# An antibody Fv against a Borreliella burgdorferi coiled-coil protein

The surface we are looking at is a group of helices and neighbouring loops, with exposed hydrophobic side chains among charged ones. It belongs to a coiled-coil domain-containing protein from Borreliella burgdorferi, and an antibody Fv covers it.

Here is the target, possibly one domain of the protein: MEIEKNQSEIEKNQSEIEKNQSEIEKNQSEIEKNQSEIVKKQSEIVKKQTKLKRKQLKIELEKKQLELKKIIEKQLHQLEIEFTRVCLLYEAVHYLNLKLNNYSQKKLLKFYNEILEKNNQNSCDLQTMKKYLDILEKTKTIVKLSFKNKPTYMIYYKINYPFKGFSSTLQDYYLLISDKLKQQLEQNDPTTI

And here is the starting Fv: VH: QVQLQQSAAELARPGASVKMSCKASGYRFRFIPIHWVKQRPGQGLEWIGYINPGNGYTEYNQNFKDKTTLTADKSSSTAYMQLNSLTSEDSAVYYCARIFFQSRKSYWGQGTLVTVSA VL: DIVLTQSPASLAVSLGQRATISCRASESLEYDGLIRLNWFQQTPGQPPKLLIYGASNLASGVPARFSGSGSGTDFSLNIHPMEEDDTAMYFCQQLKNDRITFGGGTKLEIK

Computed backbone of the complex, before any changes:
């Protein structure tokens, strides 16, 4: 009787242990499912963050390209202004040569500023006019002559006749620079990537 | 952007005159010469001359000096070519152009067709 | 004025082969270290299109199968490989002393 009672209680305890073990396994399976869902959500968050970073980098790149575009466009505009002013200097040399056989650079500057004013251009200083004269000489549009029997500041800028009012070598000088800038502008246009 | 826009086709009688236009945009018109070129149907290209719009200086092909007059109007950025004493030999497409030897681009108008018929 | 003599007047070339067009000037086209010769392509009803400038420099948007060579008075335009779209008229053009002359033209076709 007592042995049978102890055996019955052992079997009851064994059944309860098996029930608790099954519940623990069910809870472990549920924890594993939740961990899997968390890992999936973490992967989705990383994916979304990566996409956002790529989008931000793309926007920043486009901003830098647009800024470079503005700089190049400003340089092209200034180049057109300079070309205009150098062409007007060439005209000023021609017209001054009709009046004088030699002159100073200061005399040329005064006359050049009269031409600039008539053409709605800002005045020019001597240093800038010397830069423009160097360009005209470099392109062989004019040739500087000096006089042995006169003060060193007395000069003459020889030009070819008849006066055509343009110089193909001067045009080529500015076109080469302009075309290089336009190529940079085309390469950096965000609409052409 | 540089553009050369030419006037519409012309139909004329022998002995008449026509004047066509070439409107420039996108560059400094007065400091670059405008060239004019003739092309008869199925034929090659003939240079007519140029004008410097800045001062009106012109040079002509000898074959066209008595046929053509080149002018320009700086205020409208427009170059003009007049053909005088028209004959059937003047029936052609006429182009205006900016032509350089150190530029990656040349710019041509679309052409103006002149038809001379009795 | 400078005479440009183009040859041949007509040329038929098989697809993928080399087309060569020559241009001879009556005087040197060299000026200040630069060569004043251009090559143009023209399809019917269109204005001329610049292919090569300064004898050897590729114009904007022109495929690399086009090339130019030469100096002094003798110049060549080469197209390799020949493609269907290359059927056109081709002209050499000089701009020495601010005066223009054109070659007589070369009609290029697929054989």

Every structure and every change in binding comes from a computer model judging predicted interfaces, not from measurement. Numbering is sequential along each chain. Residues marked heavy or light are the antibody's, and the rest are the target's. Each step is compared with the parent, the best design so far.

## Step 1

We begin with heavy Gln102 to Asn, heavy Arg104 to Lys, light Tyr31 to Phe and light Asp32 to Gly. The old residues touch, respectively, target Asp172, Asp179 and Gln183, Thr169 faintly, and Lys140.

The variant ranks lower. Its pose shifts, heavy Lys104 loses hold of the target, and light Gly32 cannot keep the salt bridge to Lys140. Those losses probably outweigh light Phe31's new contact with Tyr161.

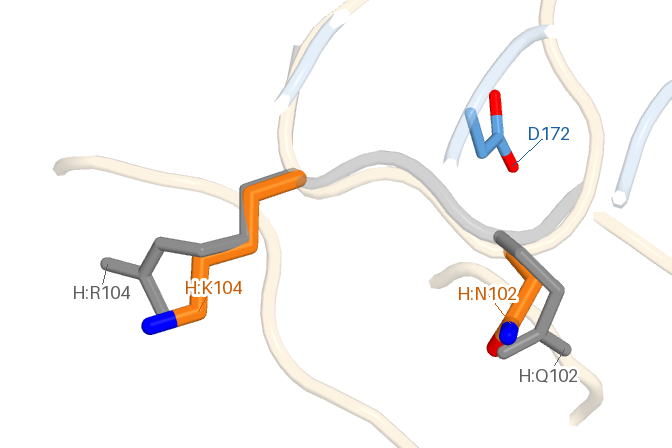
Heavy Gln102 to Asn and Arg104 to Lys near target Asp172, with old side chains gray, new ones orange and target residues blue. In every panel, a dashed line is a polar contact in that particular model; a bond that most other predictions lack is treated as absent in the text.

## Step 2

Next come heavy Tyr50 to Val, Tyr57 to His and Ser103 to Ile. The tyrosines lie against a target loop, the first at Phe166 and the second at Pro162 and Lys164. The serine hydrogen-bonds to Asp179.

This set is predicted to be harmful. Heavy His57 bonds to the Lys164 backbone and heavy Val50 still reaches Phe166. Heavy Ile103 meets Leu175 and Leu176 but has no hydroxyl for Asp179, possibly a poor trade.

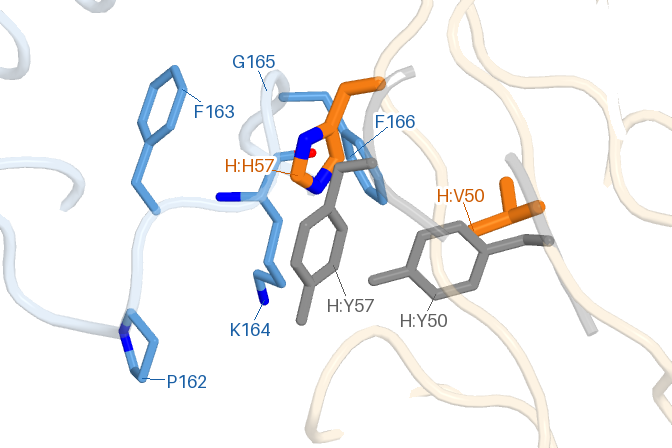
Heavy Tyr57 to His and Tyr50 to Val beside target Pro162 through Phe166.

## Step 3

Now take heavy Tyr27 to Leu, Tyr57 to Phe and Lys105 to Glu, with light Asp98 to Glu. Heavy Tyr27 grazes Glu80, heavy Tyr57 covers Pro162 and Lys164, and heavy Lys105 pairs with Glu186. Light Asp98 engages Lys164, Phe166 and Ser168.

The design ranks higher and becomes the parent. Heavy Phe57 lies along Phe163 to Gly165, and the longer light Glu98 bonds to both backbone and side chain of Ser168. Nearby, heavy Asn55 gains a hydrogen bond to Glu91. Heavy Leu27 and Glu105 make no lasting contact, so a better fit around the loop is a plausible explanation.

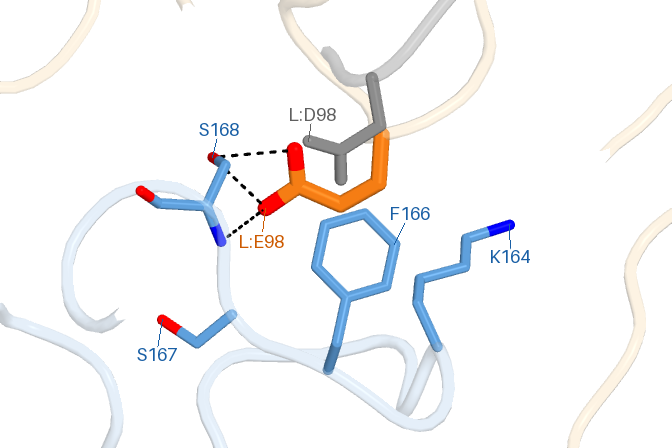
Light Asp98 to Glu with target Lys164, Phe166, Ser167 and Ser168.

## Step 4

The replacements are heavy Arg30 to Lys, Ile32 to Ala and Phe57 to Ser, plus light Asp32 to Asn. Heavy Arg30 skims Thr84, heavy Ile32 meets Phe83 and Gln171, heavy Phe57 lines the loop, and light Asp32 touches Lys140.

The result ranks far lower, and the model cannot place the antibody reliably. Shrinking two hydrophobic side chains may remove too much support, but we have no contacts to check.

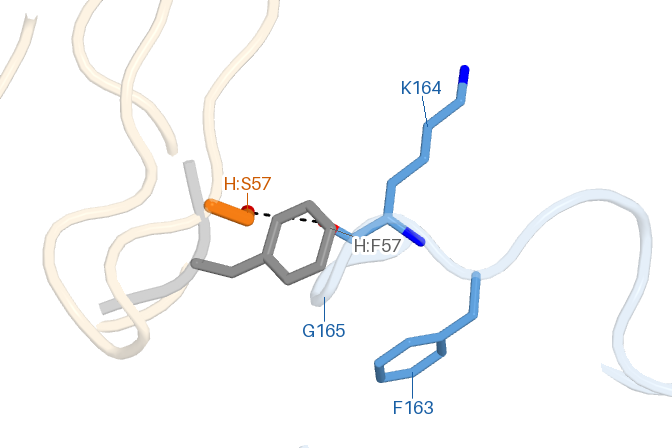
Heavy Phe57 to Ser by target Phe163, Lys164 and Gly165.

## Step 5

Consider heavy Asn55 to Tyr with light Tyr31 to Thr. The asparagine hydrogen-bonds to both Glu91 and the Gly165 backbone, while the tyrosine rests against Thr169.

Together they are predicted to be very harmful. Heavy Tyr55 keeps the Glu91 bond but loses the backbone one, and light Thr31 falls out of contact. A compact amide seems better suited to linking helix and loop.

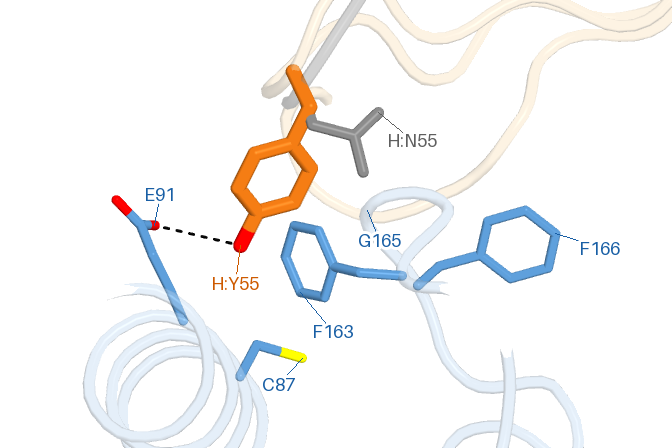
Heavy Asn55 to Tyr among target Cys87, Glu91, Phe163, Gly165 and Phe166.

## Step 6

Here we have heavy Arg28 to Tyr, heavy Arg30 to Thr and light Leu95 to Ser. Heavy Arg28 forms a salt bridge with Glu73 and touches Leu76 and Glu80. Heavy Arg30 only brushes Thr84, and light Leu95 has no stable contact.

The combination is predicted to be helpful, and we carry it forward. Both new heavy residues merely graze Glu80, and light Ser95 stays off the target. The benefit may be indirect: heavy Leu27 now reaches Leu76, and heavy Ser103 and the Arg104 backbone bond to Asp179.

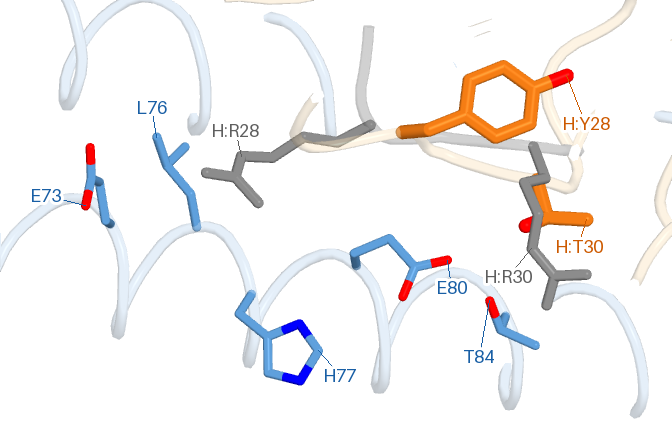
Heavy Arg28 to Tyr and Arg30 to Thr facing target Glu73, Leu76, His77, Glu80 and Thr84.

## Step 7

This step makes heavy Ile32 to Val, Asn55 to Asp, Arg104 to Asn and Tyr107 to Arg. The isoleucine touches Phe83, Gln171 and Leu175, and the asparagine links Glu91 to Gly165. The arginine engages Asp179, Gln183 and Glu186, and the tyrosine bonds to Lys182.

The variant ranks much lower, with no trustworthy pose. Repulsion is one possible cause, since heavy Asp55 would face Glu91 and heavy Arg107 would face Lys182.

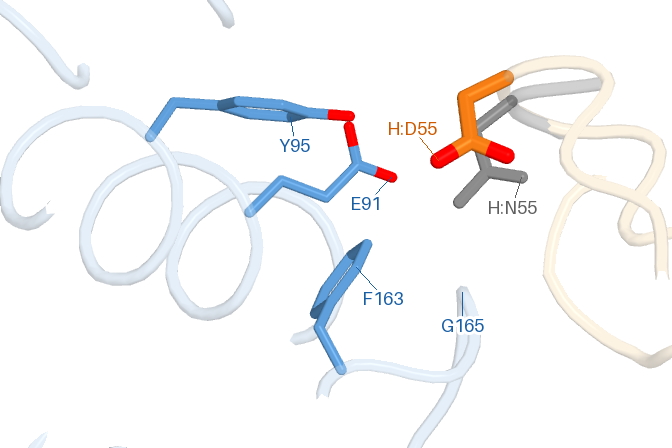
Heavy Asn55 to Asp, laid onto the parent's pose, near target Glu91, Tyr95, Phe163 and Gly165.

## Step 8

Around the target loop, we try heavy Tyr50 to Val, heavy Asn55 to His and light Glu98 to Gln. The tyrosine bonds to the Lys164 backbone, the asparagine to Glu91 and Gly165, and the glutamate to Lys164 and Ser168.

These are predicted to be strongly harmful. Heavy Val50 and light Gln98 retain only Phe166, and heavy His55 hardly reaches the loop. Hydrophobic contact apparently cannot stand in for the polar network.

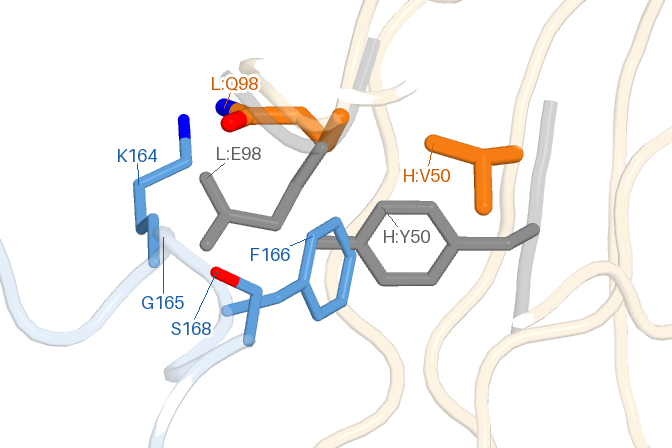
Light Glu98 to Gln and heavy Tyr50 to Val beside target Lys164, Gly165, Phe166 and Ser168.

## Step 9

Now it is heavy Tyr50 to Phe, Asn55 to Asp and Phe57 to Ser. In the parent, these residues together hold Phe163 through Phe166 and Glu91.

The design ranks far below the parent, and its placement is uncertain. It gives up a hydroxyl, an amide and a ring facing the same loop, so any of them could matter.

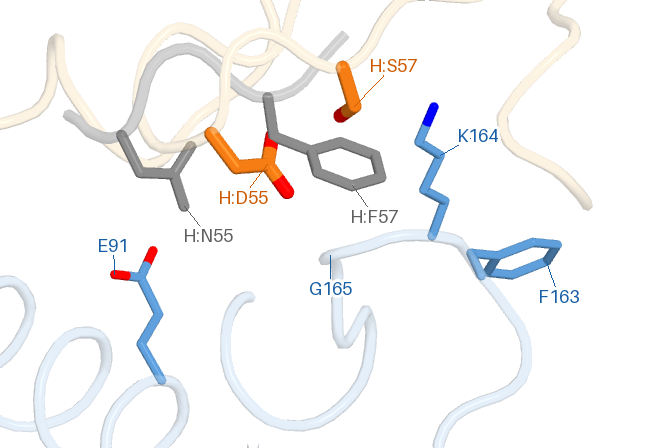
Heavy Phe57 to Ser and Asn55 to Asp near target Glu91, Phe163, Lys164 and Gly165.

## Step 10

We turn to heavy Leu27 to Ser, heavy Phe57 to Trp and light Arg36 to Thr. The leucine meets Leu76, the phenylalanine covers Phe163 to Gly165, and the arginine bonds to Ser168 and pairs with Asp172.

This one ranks lower. Heavy Trp57 keeps the loop contacts and adds a backbone bond to Lys164. The cost more likely lies with light Thr36, which loses both partners, or heavy Ser27, which only grazes the target.

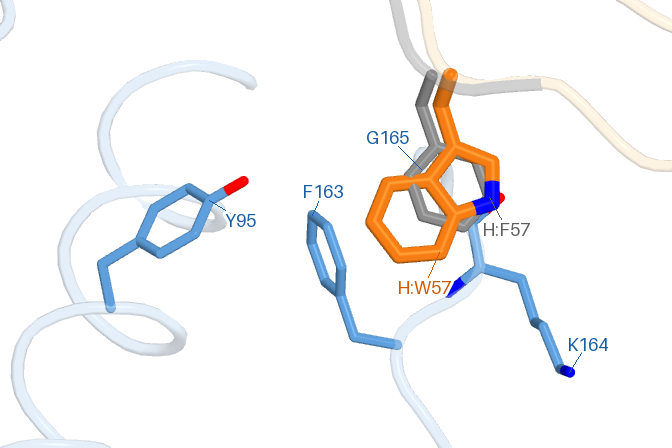
Heavy Phe57 to Trp with target Tyr95, Phe163, Lys164 and Gly165.

## Step 11

Take heavy Arg104 to Ser and light Tyr31 to Trp. The arginine spans Asp179, Gln183 and Glu186, and the tyrosine sits against Tyr161 and Thr169.

The pair is predicted to be harmful. Light Trp31 keeps the same partners, whereas heavy Ser104 just brushes Asp179. That points toward the lost reach and charge of the arginine, without isolating it.

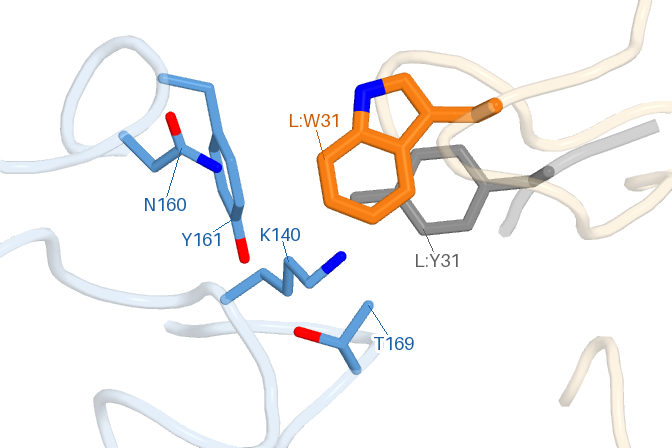
Light Tyr31 to Trp among target Lys140, Asn160, Tyr161 and Thr169.

## Step 12

Heavy Thr30 to Tyr accompanies light Tyr31 to Ile, Asp32 to Ala and Glu98 to Gln. The threonine skims Glu80, the tyrosine touches Tyr161 and Thr169, and the two acids pair with Lys140 and Lys164.

We get a much lower ranking. Heavy Tyr30 finds no partner, light Ile31 keeps only Tyr161, and both salt bridges disappear along with a bond to Ser168. Leaving the target's lysines without these acids is probably costly.

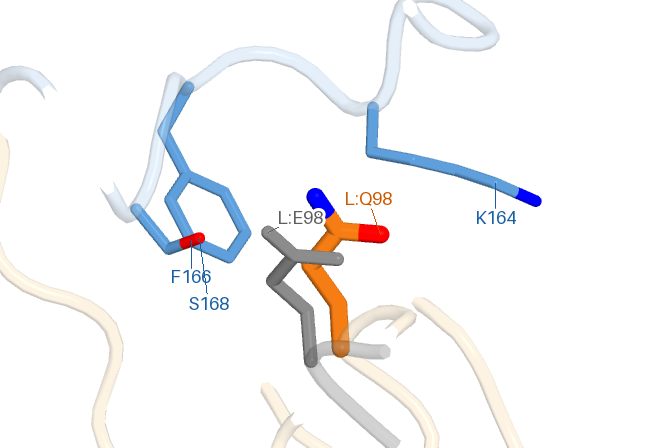
Light Glu98 to Gln beside target Lys164, Phe166 and Ser168.

## Step 13

Now we pair heavy Thr30 to Tyr with heavy Gly54 to Leu. The old residues have only glancing contact, with Glu80 and Asn119 respectively.

The prediction is that this is very harmful. The new side chains scarcely meet Thr84 and Glu91, while heavy Leu27 and Phe29 lose contacts with Leu76, Leu79 and Glu80. The added bulk may unseat the heavy chain's first binding loop.

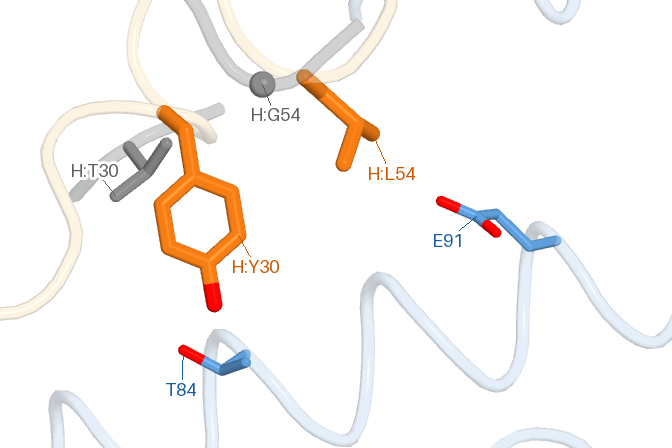
Heavy Gly54 to Leu and Thr30 to Tyr near target Thr84 and Glu91.

## Step 14

Here the replacements are heavy Phe100 to Val and light Asp32 to Glu. The phenylalanine leans against Leu175, and the aspartate forms a salt bridge with Lys140.

The variant ranks higher, so both are kept. Heavy Val100 still touches Leu175. Light Glu32 preserves the salt bridge, reaches Thr169 and hydrogen-bonds to Tyr161. Its extra length may explain the gain, though the valine could contribute.

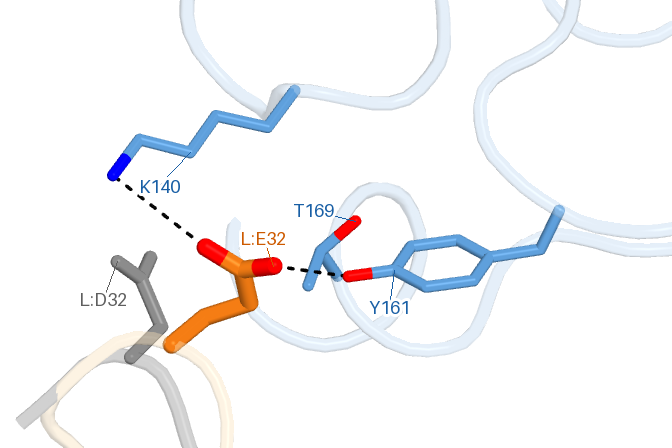
Light Asp32 to Glu with target Lys140, Tyr161 and Thr169.

## What this target wants

The best design combines steps 3, 6 and 14. It ranks far higher than the start, with a confidently predicted interface.

Its sequence is: VH: QVQLQQSAAELARPGASVKMSCKASGLYFTFIPIHWVKQRPGQGLEWIGYINPGNGFTEYNQNFKDKTTLTADKSSSTAYMQLNSLTSEDSAVYYCARIVFQSRESYWGQGTLVTVSA VL: DIVLTQSPASLAVSLGQRATISCRASESLEYEGLIRLNWFQQTPGQPPKLLIYGASNLASGVPARFSGSGSGTDFSLNIHPMEEDDTAMYFCQQSKNERITFGGGTKLEIK

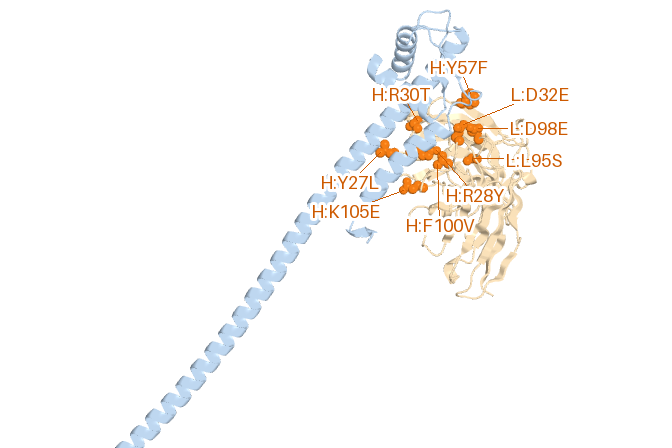
The final complex, with the target pale blue, the binder pale orange and side chains that differ from the start as orange spheres.

Because replacements came in groups, preferences at single positions are inferences. On the helices, the predictions favor hydrophobic side chains: heavy Leu27, Phe29, Phe31 and Ile32 cover the stretch from Leu76 to Leu88, and heavy Val100 suffices at Leu175. Along the Phe163 to Phe166 loop, they favor heavy Phe57's ring and hydrogen bonds from heavy Tyr50, Asn52 and Asn55.

They also favor complementary charges with enough reach: light Glu32 for Lys140, light Glu98 for Lys164, light Arg36 for Asp172 and heavy Arg104 for Glu186. Heavy Ser103 supplies a hydroxyl for Asp179, and light Tyr31 a ring for Tyr161 and Thr169.

The predictions argue against neutralizing those charges, replacing heavy Asn55, shrinking heavy Ile32 or Phe57, and adding bulk at heavy positions 30 and 54 together.